Substitutions in a nanobody modelled against a peptidase A2 domain-containing protein

Target, a peptidase A2 domain-containing protein from Candidatus Altarchaeota: MALTVRYKKGPKRVYRPYIEVVLCNEDKSKKVACLLDSGADTSFIPRAFAEYLNLNLSAEPEESKGVMGTFETVLSHMTIIVPKARPRIILPVVPVRVPVEDKFDPMFLIGRNGFFDKFEITFREHKREVKLKIVPKRAY

Starting nanobody (VHH), numbered sequentially along the chain: QVQLQESGGGLVQAGGSLRLSCAASGSIAGIYSVTWYRQAPGKQREWVATMFSTGILLYASSVEGRFTLSRDNAKNTVYLQMNSLKPEDTAVYYCNLLMNGQSYWGQGTQVTVSS

Backbone model:
Amino acid sequence: MALTVRYKKGPKRVYRPYIEVVLCNEDKSKKVACLLDSGADTSFIPRAFAEYLNLNLSAEPEESKGVMGTFETVLSHMTIIVPKARPRIILPVVPVRVPVEDKFDPMFLIGRNGFFDKFEITFREHKREVKLKIVPKRAY
Amino acid sequence: QVQLQESGGGLVQAGGSLRLSCAASGSIAGIYSVTWYRQAPGKQREWVATMFSTGILLYASSVEGRFTLSRDNAKNTVYLQMNSLKPEDTAVYYCNLLMNGQSYWGQGTQVTVSS
Repeated sequence: MALTVRYKKGPKRVYRPYIEVVLCNEDKSKKVACLLDSGADTSFIPRAFAEYLNLNLSAEPEESKGVMGTFETVLSHMTIIVPKARPRIILPVVPVRVPVEDKFDPMFLIGRNGFFDKFEITFREHKREVKLKIVPKRAY
Repeated sequence: QVQLQESGGGLVQAGGSLRLSCAASGSIAGIYSVTWYRQAPGKQREWVATMFSTGILLYASSVEGRFTLSRDNAKNTVYLQMNSLKPEDTAVYYCNLLMNGQSYWGQGTQVTVSS
């Protein structure tokens, strides 16, 4: 089944492929709009959000390089639910990078690992739409 | 350069209330987030609550339901309303403001909750 989502105006007043997801861990969850970012290997959420979810942040910090420059992150995992998909999609162990310290504009990014490989994703820039189609488990 | 001044701390009995203020020397209309942290003597700094520019409000489990974030853009001030205070809330409270790719910290305000 496919989910089609219109782009939303982001913090820099540019339309981008944000999707609404529920980020979860244990008994904590929160709905948030995340940017689908094919240029990111791993998803990224702000430190404060990871603290709220009670993510395991005990891993050794690693240097990460992104559009915002070089900074330290900790690798963790979270559940992502795509509540508007039919049927509803639950991705239970998605890797996520969490900054050691929040230093810049809050970023909620969905990267390729643990998410993109579950879908065929079509960006229709001229219509400001993105489609997500589930790839059956044995199709790749 | 934005300077932050925390205020509103003090001594209060358990069950009481305080409102902390974090006043900025310039406009806060363009903030990305405001976070309150606290640190008790001999302990690591603890995340308390965050307000994102998107309207998302997050609270630590130890304070959820008791603490409330708000802001007044006309006064360039962010507030932490603290109700039903407990001795465990005793700490220096710090305000952190993220704006324009920069992180700004206040000097902290002492909150002491007596039993």

All structures and outcomes were computed predictions, and nothing was measured in a laboratory.

(1) I56Y. In the starting design, which served as the first baseline, Ile56 of the binder's CDR2 rested against Val32 in a target strand. The mutant scored below the baseline. Tyr56 kept that contact, reached target Phe108 and hydrogen-bonded to the backbone of target Ala33. The added contacts did not explain the decline, although a compact aliphatic side chain may suit this surface better than a large ring.

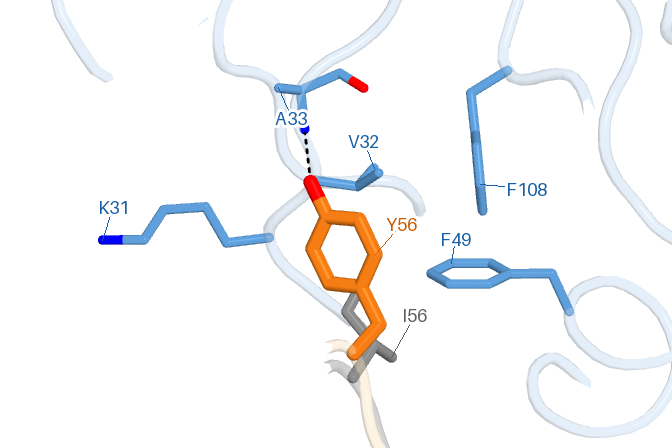
I56Y near target Val32, Ala33 and Phe108, with the old side chain in gray, the new one in orange and target residues in blue. Each close-up shows one of several predicted models, with close polar atoms joined by dashes; a bond that most other predictions lack is treated as absent in the text.

(2) I56Q. The same isoleucine, lying against target Val32, was exchanged for glutamine. This mutant scored below the baseline as well. Gln56 formed a hydrogen bond to the backbone of target Lys31 but no longer packed against Val32. In neither mutant did a new hydrogen bond make up for replacing isoleucine, which suggested a preference for a branched, nonpolar residue.

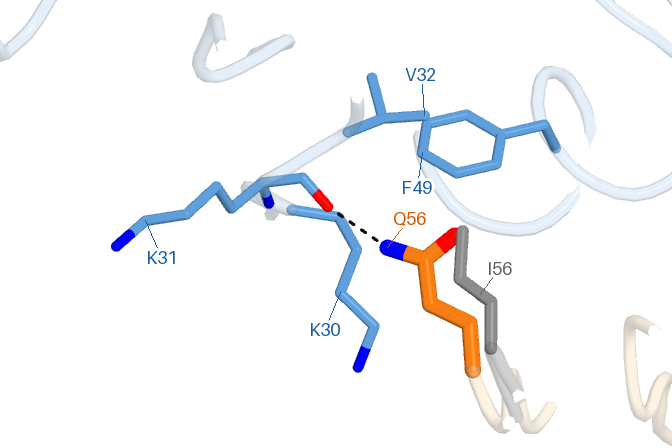
I56Q beside target Lys30, Lys31, Val32 and Phe49.

(3) V34M. Binder Val34, in CDR1, had no consistent contact with the target. Methionine scored above the baseline, and the substitution was carried forward. Met34 also stayed clear of the target, so its contacts offered no explanation. This position usually faces the core of a nanobody, and a longer side chain may have adjusted how CDR1 was supported.

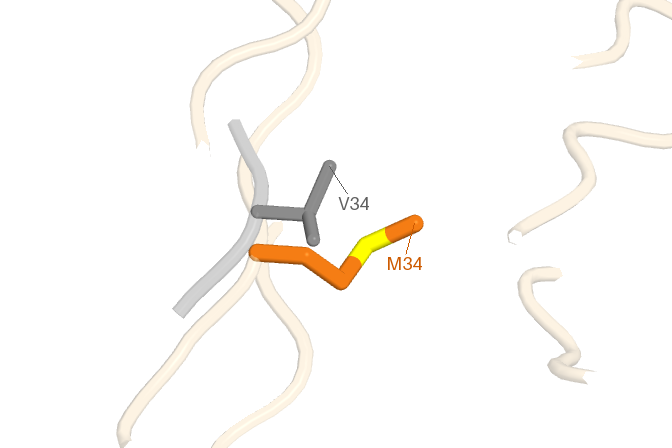
V34M, with no target residue close enough to be drawn.

(4) L98F. Leu98 in the binder's CDR3 lay against Asp102 and Lys103 in a target loop. With phenylalanine, the design scored far below the baseline. The ring met target Lys103, Phe104 and Asp105 instead, and binder Trp47 lost its contact with target Ala48. The bulkier residue may have changed how the nanobody sat between this loop and the helix bearing Ala48.

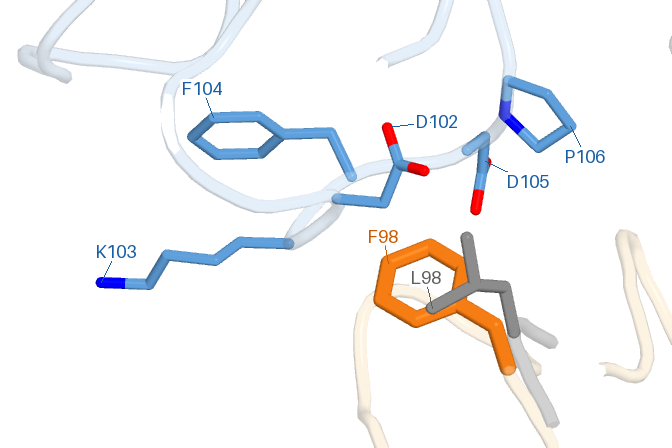
L98F against the target loop from Asp102 to Pro106.

(5) T50R. Binder Thr50, in CDR2, packed against Ala48 on the target helix. The arginine mutant scored far below the baseline, and no reliable binding arrangement was predicted. Although target Glu51 offered an opposite charge nearby, the space over Ala48 was probably too tight for a long, charged side chain.

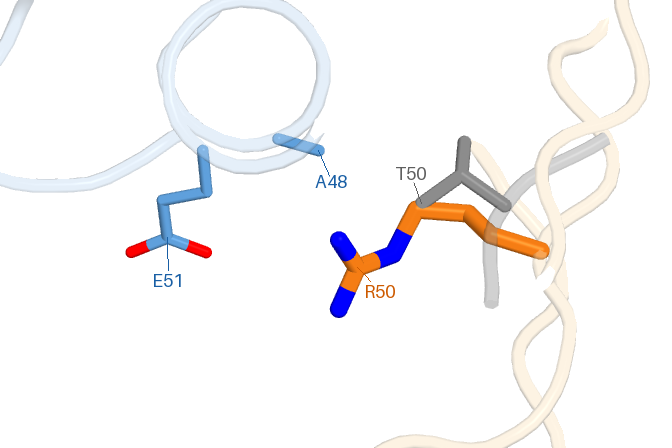
T50R near target Ala48 and Glu51.

(6) Y32Q + L58G. In the baseline, binder Tyr32 of CDR1 lay against target Asp105 and Pro106 and hydrogen-bonded to Asp105, while Leu58 of CDR2 contacted target Lys30, Phe49 and Tyr52. The pair scored far below the baseline. The nanobody docked differently, with Gln32 against target Val32, Ala33 and Phe108 and hydrogen-bonded to the Ala33 backbone, and Gly58 only grazing target Asp102. Removing nonpolar surface at two separate sites probably undermined the original arrangement, but the share of each substitution could not be determined.

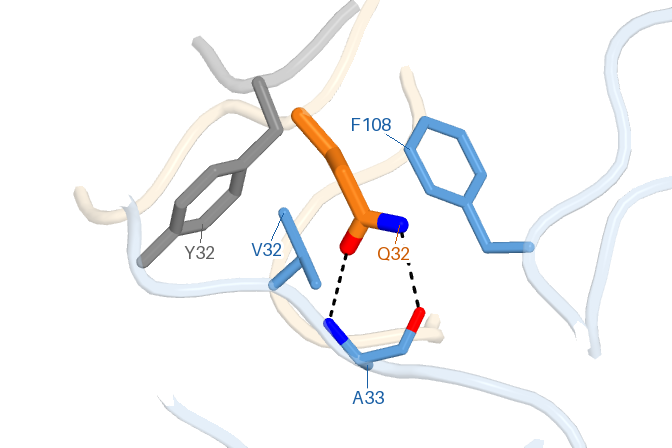
Y32Q near target Val32, Ala33 and Phe108, with the old binder superimposed on the new pose.

(7) S103Y. Ser103 in the binder's CDR3 sat against Lys103 of the target. Tyrosine at this position scored far below the baseline and made only a marginal contact with target Asp102. Elsewhere, binder Trp47 lost target Ala48 and Glu51, and binder Tyr32 lost its hydrogen bond to Asp105. New contacts formed from binder Tyr32, Phe52 and Ile56 to target Phe104, Ala48 and Phe108, respectively. Such widespread changes suggested that the ring could not be accommodated without shifting the interface.

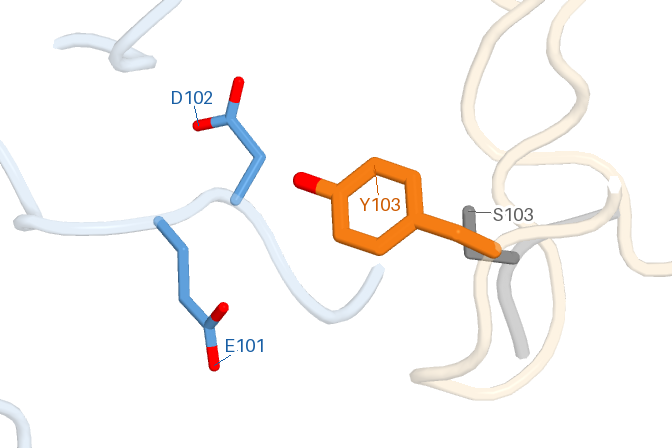
S103Y near target Glu101 and Asp102, with the old binder superimposed on the new pose.

(8) T50S + L98G. Binder Thr50 touched target Ala48, and binder Leu98 touched target Asp102 and Lys103. With both shortened, the mutant scored about level with the baseline, which was retained. Ser50 and Gly98 kept only faint contact with those partners. Binder Tyr32 lost Pro106 and its hydrogen bond to Asp105 but gained target Phe104, binder Phe52 exchanged target Phe108 for Ala48, and binder Ile56 reached target Phe49. This repacking may have offset the losses, and both positions appeared to tolerate shrinking better than the enlargements tested.

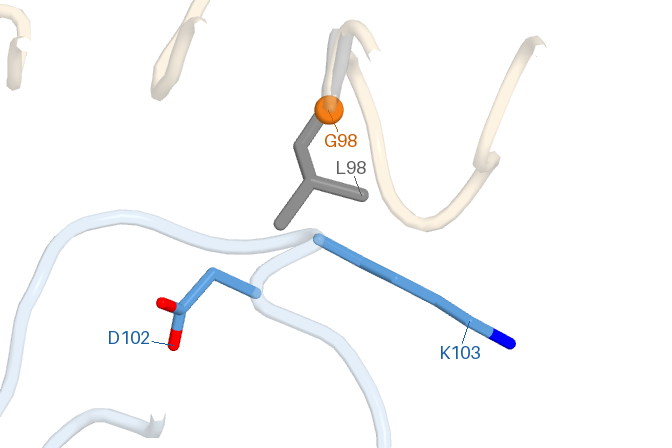
L98G near target Asp102 and Lys103, with the old binder superimposed on the new pose.

(9) F52M. Phe52 in the binder's CDR2 lay against a nonpolar cluster of target Pro46, Pro106 and Phe108. The methionine mutant scored below the baseline. Met52 reached the same residues and binder Leu58 gained target Ala48, but binder Tyr32 lost its packing against Asp105 and Pro106 along with its hydrogen bond. A rigid ring of phenylalanine's size may have fitted the prolines and positioned neighbouring CDR1 better than a flexible chain.

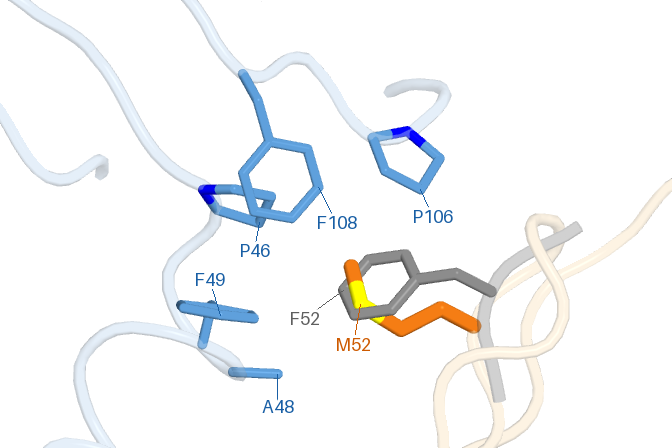
F52M among target Pro46, Ala48, Phe49, Pro106 and Phe108.

(10) G101N. Binder Gly101, in CDR3, formed a hydrogen bond to target Asp105 through its backbone. Asparagine scored above the baseline and was carried forward with V34M. Asn101 preserved that bond, added another to the Asp105 backbone, and packed against target Met68, Phe104 and Asp105. A backbone hydrogen bond between binder Leu57 and target Lys30 was lost. Asparagine tolerates many of the turn conformations that glycine adopts, so it probably kept the shape of the loop while supplying a useful amide.

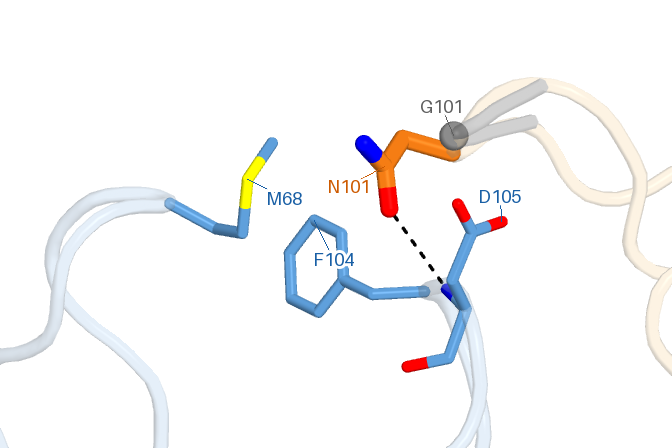
G101N beside target Met68, Phe104 and Asp105.

(11) L58N. Binder Leu58, which packed against target Lys30, Phe49 and Tyr52, was replaced on its own. The result scored far below the baseline, and the nanobody could not be placed with confidence. Asparagine is close to leucine in size but polar, so the site probably required a hydrophobic partner for its two aromatic rings and the aliphatic stem of the lysine. This reading also fitted the earlier mutant containing L58G.

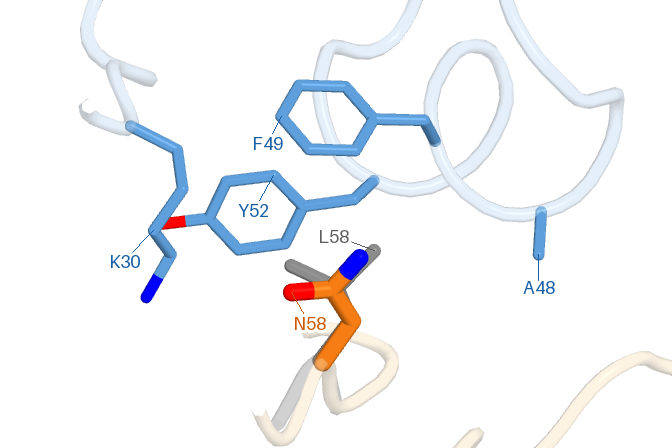
L58N near target Lys30, Ala48, Phe49 and Tyr52, with the mutant superimposed on the earlier design's pose.

(12) L57W + L58D. In the binder's CDR2, Leu57 only brushed target Lys30, whereas Leu58 lay against Lys30, Phe49 and Tyr52. This combination scored far below the baseline and yielded no dependable model of the complex. Placing a carboxylate against aromatic rings was a plausible cause, given the other substitutions at position 58, but a contribution from Trp57 could not be excluded.

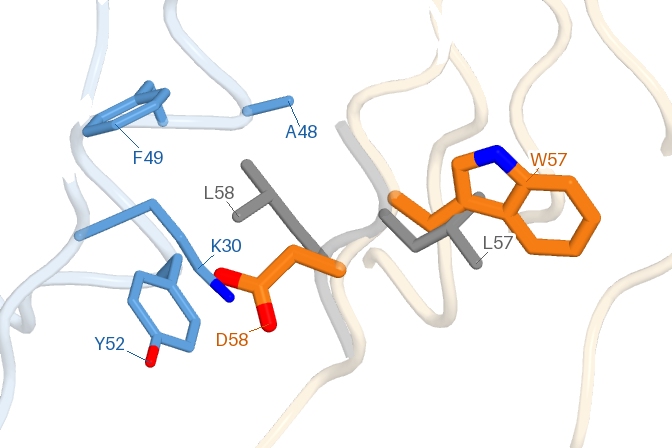
L57W + L58D near target Lys30, Ala48, Phe49 and Tyr52, with the mutant superimposed on the earlier design's pose.

(13) L57I + M99L. Binder Leu57 in CDR2 and Met99 in CDR3 made glancing contacts with target Lys30 and Asp105, respectively. The mutant scored roughly the same as the baseline and was not adopted. Ile57 and Leu99 remained equally peripheral, as might be expected of conservative exchanges in side chains that contributed little to the interface.

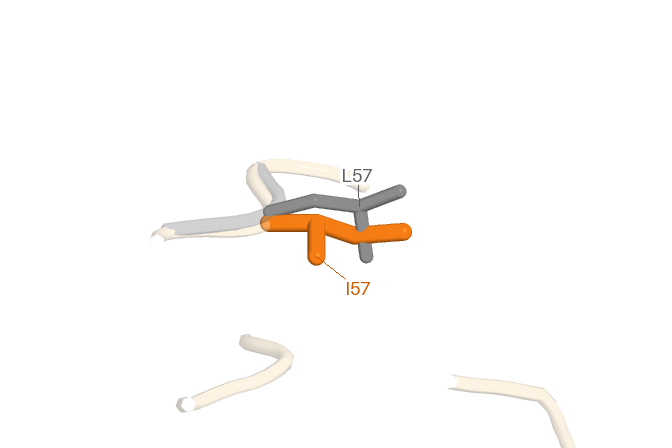
L57I, with no target residue near enough to be shown.

(14) F52W. Binder Phe52, in contact with target Pro46, Pro106 and Phe108, was changed to tryptophan. The larger ring scored below the baseline. Trp52 retained both prolines but lost Phe108. Taken with F52M, this suggested that the site selected for the size and shape of phenylalanine, beyond hydrophobicity alone.

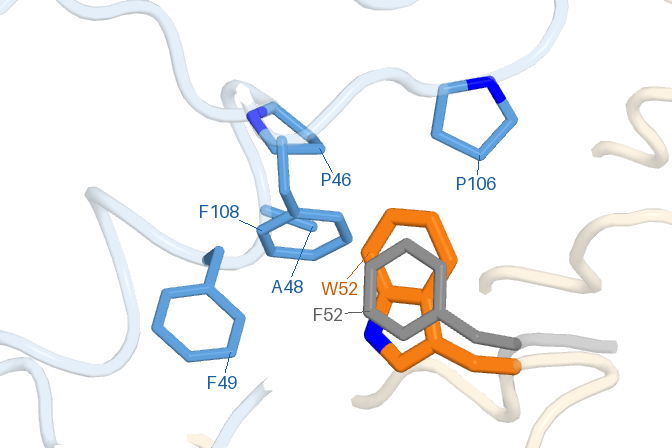
F52W among target Pro46, Ala48, Phe49, Pro106 and Phe108.

(15) Y32W + S33M. Binder Tyr32 packed against target Asp105 and Pro106 and hydrogen-bonded to Asp105, while its CDR1 neighbour Ser33 scarcely reached Pro106. Together, the substitutions scored above the baseline and were kept. Trp32 only skimmed Pro106, but Met33 packed against target Asp102 and Pro106. Binder Ile31 gained target Pro11 and Pro106, and the backbone hydrogen bond from binder Leu57 to target Lys30 returned. CDR1 appeared to have traded a polar contact for broader nonpolar packing, although neither substitution was tested alone.

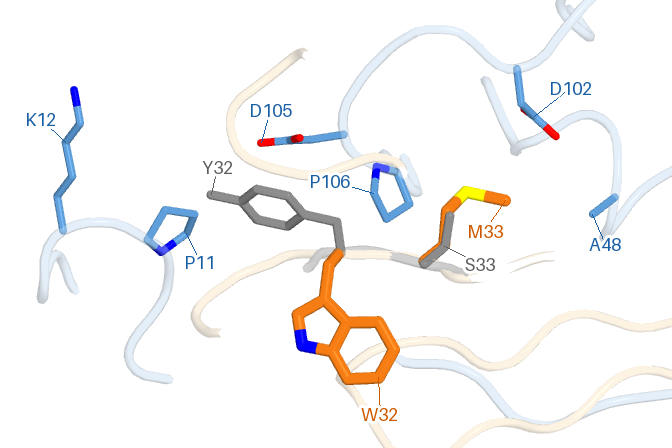
Y32W + S33M near target Pro11, Asp102, Asp105 and Pro106.

The best design overall carried Y32W + S33M + V34M + G101N. It scored far above the starting nanobody, and its interface was predicted with confidence.

Final sequence: QVQLQESGGGLVQAGGSLRLSCAASGSIAGIWMMTWYRQAPGKQREWVATMFSTGILLYASSVEGRFTLSRDNAKNTVYLQMNSLKPEDTAVYYCNLLMNNQSYWGQGTQVTVSS

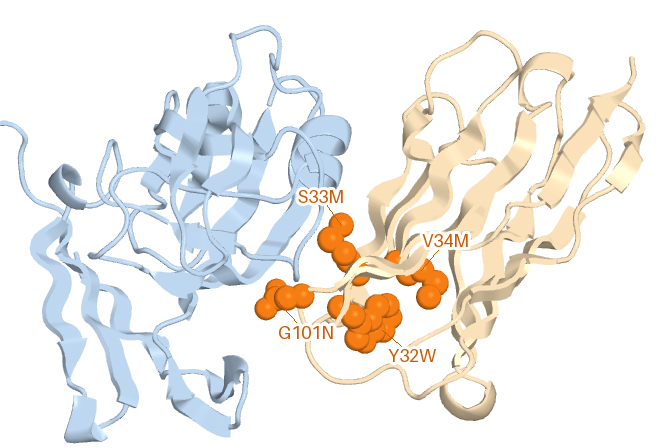
The final complex, with the target in pale blue, the binder in pale orange and the side chains that differ from the start as orange spheres.

For this target, the predictions favored a nonpolar CDR2 surface of closely matched shape. Binder Leu58 covered target Lys30, Phe49 and Tyr52, binder Phe52 met target Pro46, Phe49, Pro106 and Phe108, and binder Ile56 lay against target Lys30 and Val32. Beside them, a small residue at binder position 50 and framework Trp47 faced the target helix at Ala48. Along the target loop from Asp102 to Pro106, the favored design supplied nonpolar packing from Ile31, Met33 and Leu98, with Met34 possibly supporting CDR1, and hydrogen bonds to Asp105 from the Asn100 backbone and Asn101. Framework contacts, never varied, completed the modelled interface: binder Arg45 and Glu64 formed salt bridges with target Glu101 and Lys28, respectively, and binder Ser61 hydrogen-bonded to Lys28.

The predictions most strongly disfavored losing the hydrophobic side chain at binder position 58 or introducing bulky residues at positions 50, 98 and 103. To a lesser degree, they disfavored the replacements tried for Phe52 and Ile56, even those that added a hydrogen bond.